Mutating a minibinder against a dodecin domain protein

The starting design is an 89-residue minibinder that lays its first strand alongside a strand of its target, a dodecin domain-containing protein from Actinomycetota. The structures and binding effects described here are all computational predictions, not measurements.

Target sequence: MAVEKSIDLTATGSSIEEAVAEAVHRASLTLEGLTSFEIERIEGTIENGEAVYLVLVRISFVIKEQIHE

Starting design: SNPVDTRIVGLYDKDKGRSIEGELNIYSDDTMKIFFSLDDVKKEGFTVDELKDFADSIFRALLGVKDSEKISVDVYEKDNNLVIELRRV

The two are predicted to dock like this:
């Protein structure tokens, strides 16, 4: 039996592409049974003429439950 | 048909002391719209070009569009929103 769960992961970068890529990459390396990714929020902050980006990604995955009997 | 989900995008300009949030709708692998309240745009003093640049960066990052690729950008007003519609060409 498979149980689907989700977690939220944030990542930052000097570009939106870097932030998104970092989030997706970390999810793909740290979780098994990935079913979907959704980007929930994108933030750009400008300070001293430089931009830093943050993305919030919801990752869904399945865990196979073992039946002990 | 229906967009996937409504997402939040935010631009926080500390240099000019202003910020704005918008709604992001992804309709397909090649079409996206971002909505900003016209009241917020006027109140905060964002230009259309500034918001287009932000929208362009989001579109390219989310859909994997290279900087060298051209995209179509339409800007219009609807229901008290500034709408920025982006498409692959």
């Amino acid at each position: 039996m498979a149980v689907e769960k989700s977690i939220d992961l944030t990542a930052t970068g000097s570009s939106i592409e870097e932030a998104v890529a970092e989030a997706v990459h970390r999810a793909s390396l740290t979780l098994e049974g990935l079913t979907s990714f959704e980007i929930e929020r994108i933030e750009g902050t400008i300070e001293n003429g430089e931009a830093v980006y943050l993305v919030l990604v919801r990752i869904s995955f399945v865990i196979k439950e073992q039946i002990h009997e | 048909s229906n967009p996937v989900d409504t997402r939040i995008v935010g631009l926080y300009d500390k240099d000019k002391g202003r910020s704005i949030e918008g709604e992001l709708n992804i309709y397909s692998d090649d079409t996206m719209k971002i909505f900003f309240s016209l009241d917020d745009v006027k109140k905060e003093g964002f230009t259309v070009d500034e918001l287009k640049d932000f929208a362009d960066s989001i579109f390219r990052a989310l859909l994997g569009v290279k900087d060298s690729e051209k995209i179509s950008v339409d800007v219009y007003e609807k229901d008290n929103n500034l709408v920025i519609e982006l498409r692959r060409v």

Binder residues I8, G10, Y12 and K14 form backbone hydrogen bonds with target E40, I42, G44 and I46. The loop after the binder's first strand meets target E47 to G49, while its second helix rests I58, A61 and L62 against a patch formed by target I16, I39 and I42. Each mutant is made from the working design, the best so far, and compared with it.

With R60M/A61L/L62I, the binder is predicted to bind the target far less avidly. All three sit in the second helix, where R60 grazes target E17, A61 lies against target I16 and E17, and L62 covers target I39 and I42. The mutant has no reliable placement on the target. Branching close to the backbone at 62 might spoil the fit, but no single mutation can be blamed.

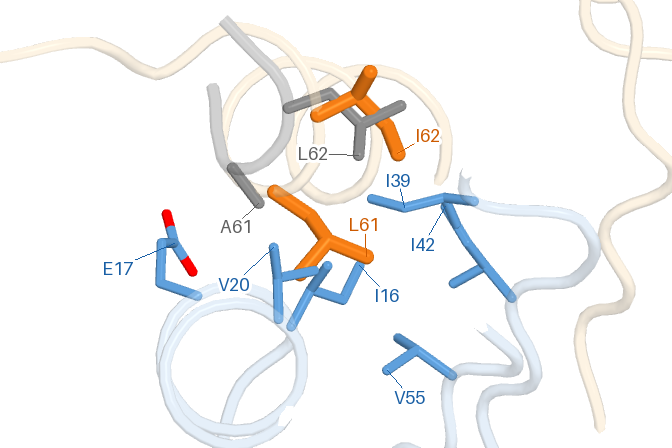
A61L and L62I overlaid on the earlier pose near target I16, E17, I39 and I42, with old side chains gray, new ones orange and target residues blue. Only one of the repeated predictions is pictured each time, with dashes for its possible hydrogen bonds; the discussion ignores those that don't recur across predictions.

The predicted consequence of D5P/D15G/S57D is greatly weakened binding. Binder D5 lies near the like-charged target E38, loop residue D15 hydrogen-bonds to the backbone of target N48 and G49, and helix residue S57 skims target I16. The mutant cannot be positioned with confidence. Proline in a strand, lost loop bonds and a charge beside isoleucine are all plausible costs.

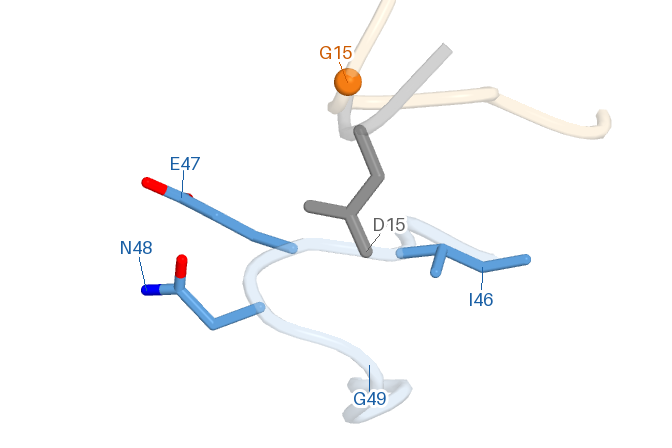
D15G overlaid on the earlier pose, with target E47, N48 and G49.

Mutant A61D is expected to bind far more loosely than the working design. No dependable complex emerges. Since the original alanine touches target I16 and E17, aspartate probably brings a negative charge between a hydrophobic side chain and another acid.

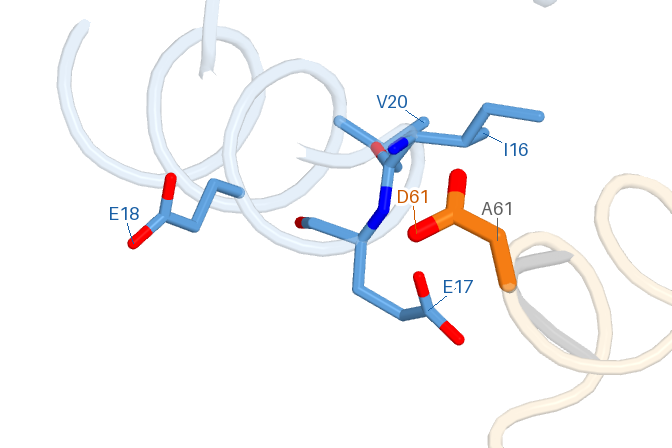
A61D overlaid on the earlier pose, with target I16, E17 and E18.

With D13E, the binder may well bind much less avidly, the prediction suggests. Binder D13 ends the first strand and leans on target I46. Glutamate keeps the charge and adds just one methylene, yet the binding arrangement becomes uncertain. The contacts do not explain so large an effect.

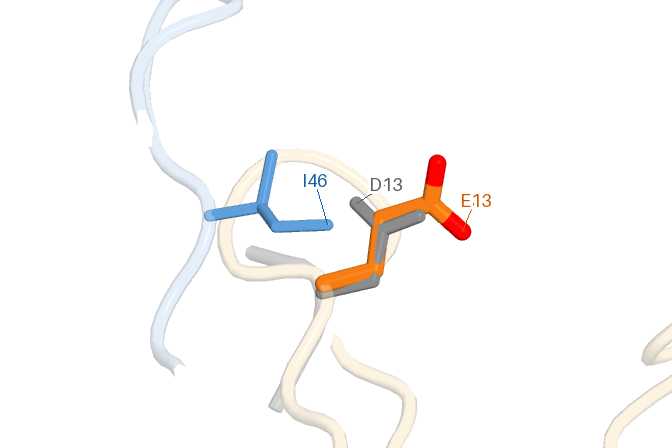
D13E overlaid on the earlier pose beside target I46.

The computed consequence of E21D is weakened binding. From the binder's second strand, E21 forms a salt bridge with target R41, whereas aspartate keeps no steady contact, presumably because it is too short. A new bridge between binder R7 and target E38 does not make up the difference.

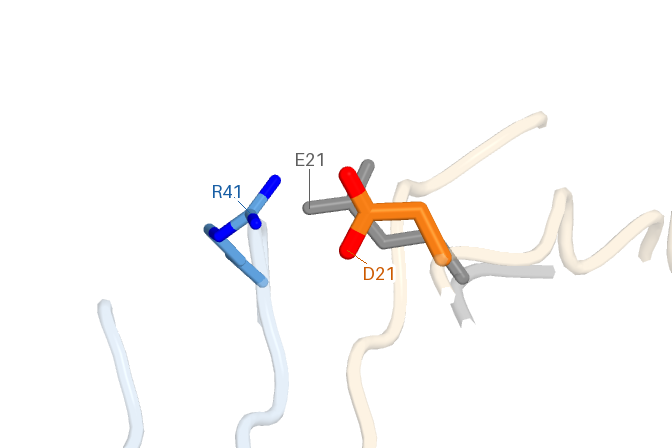
E21D and target R41.

Mutant Y12L is predicted to be about on par with the working design. In the first strand, tyrosine hydrogen-bonds to target R41 and lies against target E43. Leucine trades these for contact with target T45 and keeps the backbone bonds to target G44 and I46, while binder R7 again bridges to target E38. The ring and hydroxyl seem dispensable, but the working design stays unchanged.

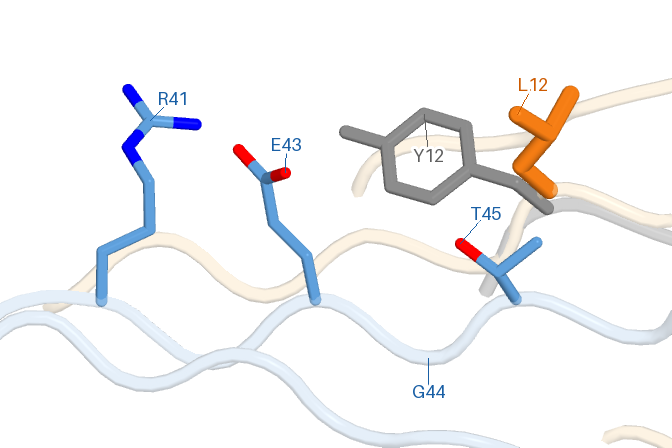
Y12L with target R41, E43, G44 and T45.

With K14E/D15S, the binder is expected to bind far less avidly. Loop residue K14 lies along target T45 and forms a salt bridge with target E47, and binder D15 bonds to the backbone of the target's loop. The mutant has no trustworthy pose. Charge reversal facing E47 is a natural suspect, though shortening residue 15 may also matter.

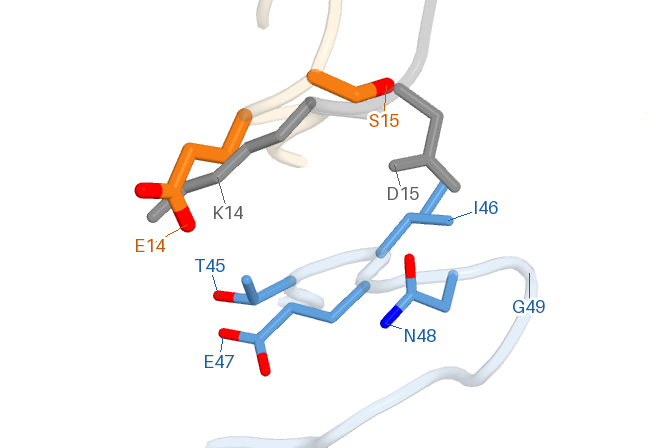
K14E and D15S overlaid on the earlier pose, with target T45, E47, N48 and G49.

The modelled consequence of D13G is weakened binding. Glycine hardly reaches target I46, and the interface shifts. Binder R7 loses contact with target E40, and binder I8 and Y12 with target R41, while binder Y12, E50 and F54 gain contacts with target T45, I46 and Y53, respectively. Since both lengthening and removing the side chain hurt, aspartate may fit this spot unusually well.

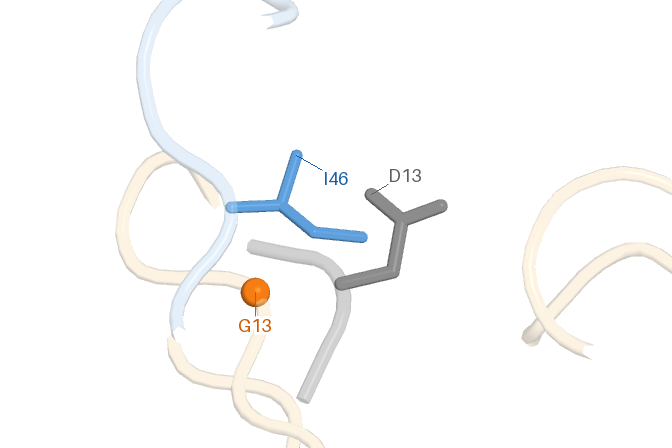
D13G beside target I46.

Mutant R60F is predicted to bind more loosely than the working design. Both side chains only brush target E17 from the second helix, so the contacts offer little explanation. Losing a positive charge near that acid is one possibility.

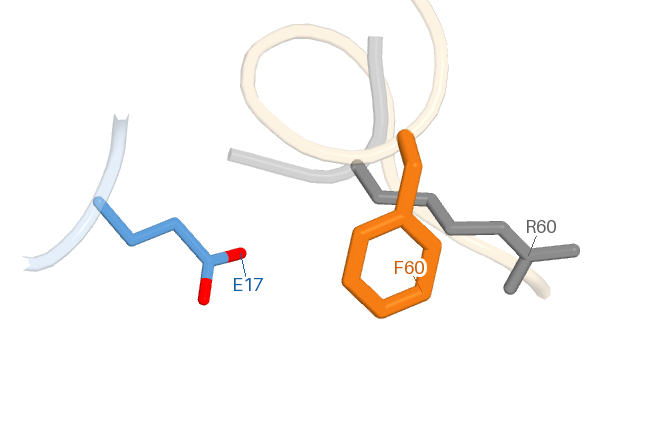
R60F and target E17.

With V4T/R7F/I58R, the binder is computed to bind much less avidly. In the first strand, V4 has no lasting target contact, while R7 hydrogen-bonds to the backbone of target I39. Helix residue I58 nestles against target I16 and I42. No convincing complex is found. Arginine among those isoleucines could be costly, as could phenylalanine's lack of a side-chain hydrogen-bond donor at 7.

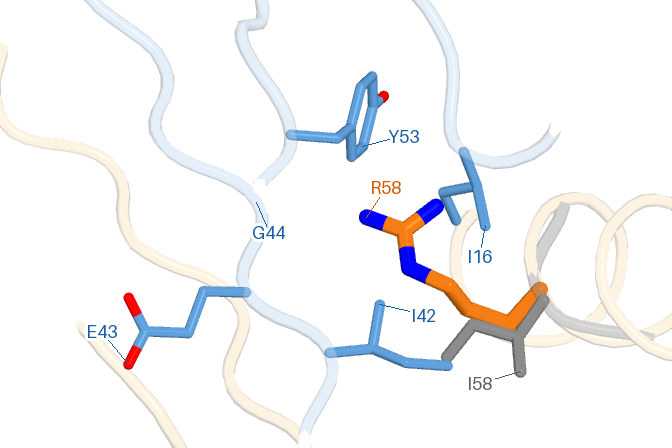
I58R overlaid on the earlier pose, with target I16, I42 and Y53.

The predicted consequence of R7K/Y12F is strengthened binding. Lysine keeps the bond to the backbone of target I39, lets go of target E40 and forms a salt bridge with target E38. Phenylalanine gives up the hydrogen bond to target R41 but rests on target E43 and T45, with strand pairing intact. Both surroundings look suitable, though neither mutation is tested alone. This mutant becomes the working design.

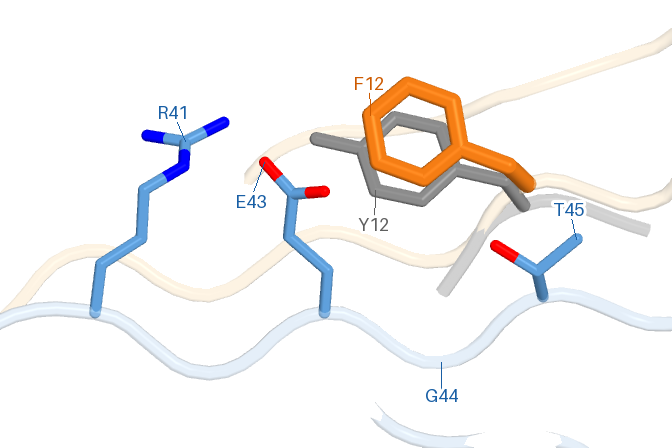
Y12F with target R41, E43, G44 and T45.

Mutant A61Q is expected to bind more tightly than the working design. Alanine simply touches target I16 and E17, whereas glutamine lies against target I16 and Y53 and hydrogen-bonds to the I16 backbone and to Y53. Binder S57 also gains a hydrogen bond to Y53, and binder L62 replaces I58 against I16. A long, neutral amide can apparently make bonds here that leucine cannot, without aspartate's charge. A61Q is carried forward.

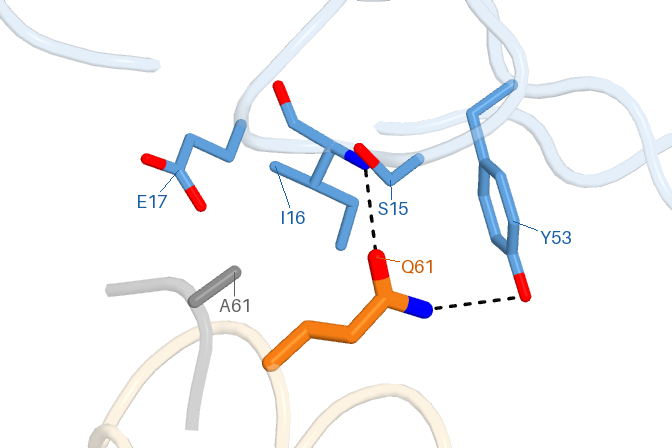
A61Q with target S15, I16, E17 and Y53.

With I8V/L62K, the binder is predicted to bind far less avidly. Binder I8 pairs with the target strand and touches target R41, while binder L62 now covers target I16 and I42. The mutant's placement is unreliable. Burying lysine in that hydrophobic patch seems the likelier problem, but the two mutations are not separated.

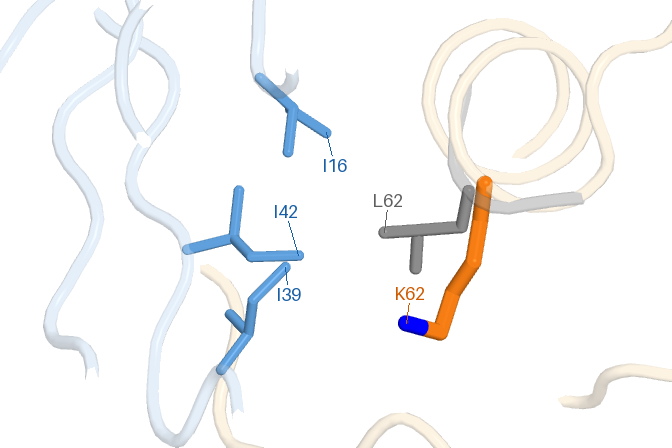
L62K overlaid on the earlier pose, with target I16, I39 and I42.

The computed consequence of E21Q is roughly preserved binding. The salt bridge to target R41 becomes a hydrogen bond. Taken with E21D, this suggests that reach matters more than charge here. The working design keeps E21.

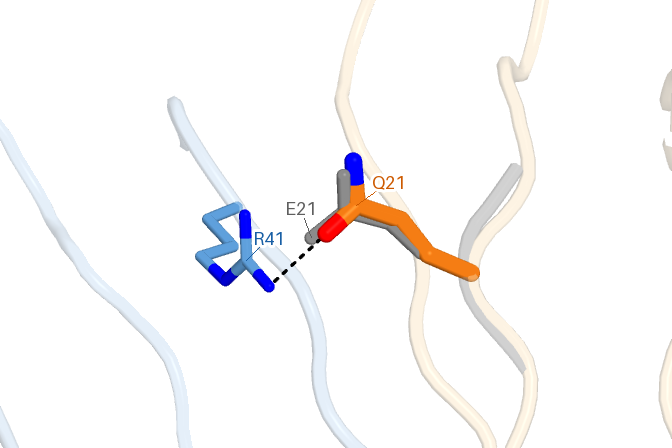
E21Q and target R41.

Mutant F54D is predicted to bind far more loosely than the working design. This helix residue makes only glancing contact with target G44, yet the mutant has no well-supported pose. The interface contacts do not account for that. The phenylalanine may support the binder's own fold, which aspartate would do poorly.

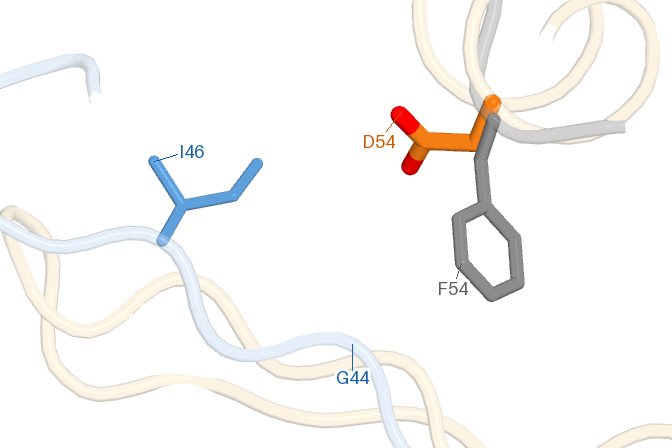
F54D overlaid on the earlier pose, with target G44 and I46.

With I8E/F12V/S57A, the binder is expected to bind more avidly. Glutamate at 8 keeps the backbone bonds to target E40 and I42 and adds a salt bridge with target R41. Valine, which favors strands, retains phenylalanine's contacts with target E43 and T45. Alanine at 57 gives up the hydrogen bond to target Y53. The new bridge is an appealing explanation, but the gain belongs to the three mutations together, and all are kept.

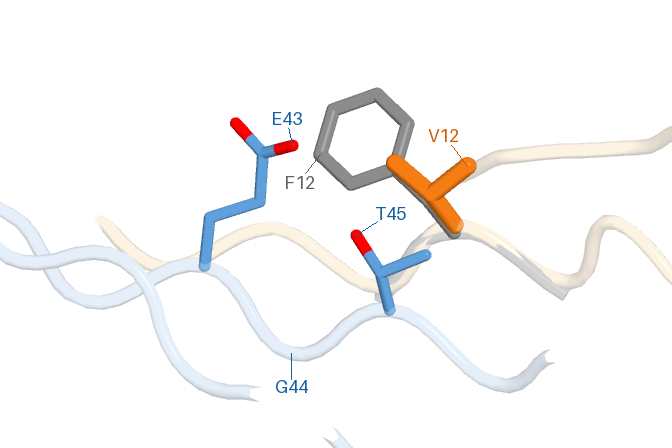
F12V with target E43, G44 and T45.

This last mutant is the best design overall. It differs from the start by R7K/I8E/Y12V/S57A/A61Q, has a confidently modelled interface and is predicted to bind far better.

Final design: SNPVDTKEVGLVDKDKGRSIEGELNIYSDDTMKIFFSLDDVKKEGFTVDELKDFADAIFRQLLGVKDSEKISVDVYEKDNNLVIELRRV

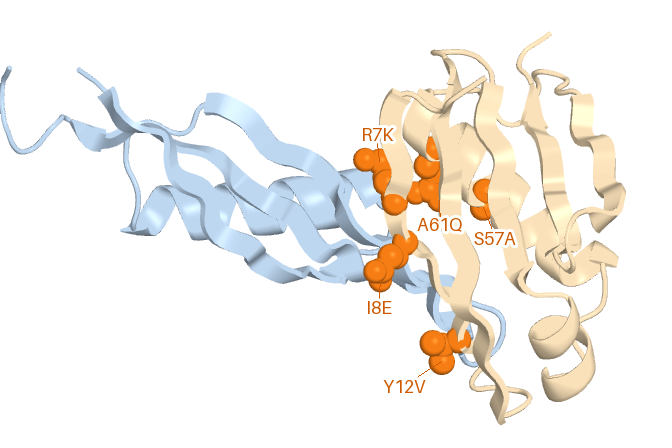
The final complex, with the target pale blue, the binder pale orange and side chains that differ from the start as orange spheres.

For this target, the predictions favor a strand that pairs through binder positions 8, 10, 12 and 14 with target E40 to I46, and side chains that complement the charges along it. That means lysine at 7 for target E38, lysine at 14 for target E47, and glutamate at 8 and a long polar residue at 21 for target R41. Position 12 accepts several hydrophobic side chains. Aspartate is favored at 13, beside target I46, and is worth keeping at 15, where it bonds to the target's loop.

On the helix, the predictions favor hydrophobic residues at 58 and 62 over target I16 and I42, glutamine at 61 to reach the I16 backbone and target Y53, and retaining binder F54 and R60. They argue against aspartate at 21, 54 or 61, and against glutamate or glycine at 13. Charges in the hydrophobic patch and an acid facing target E47 also look best avoided, though that evidence comes from combined mutations.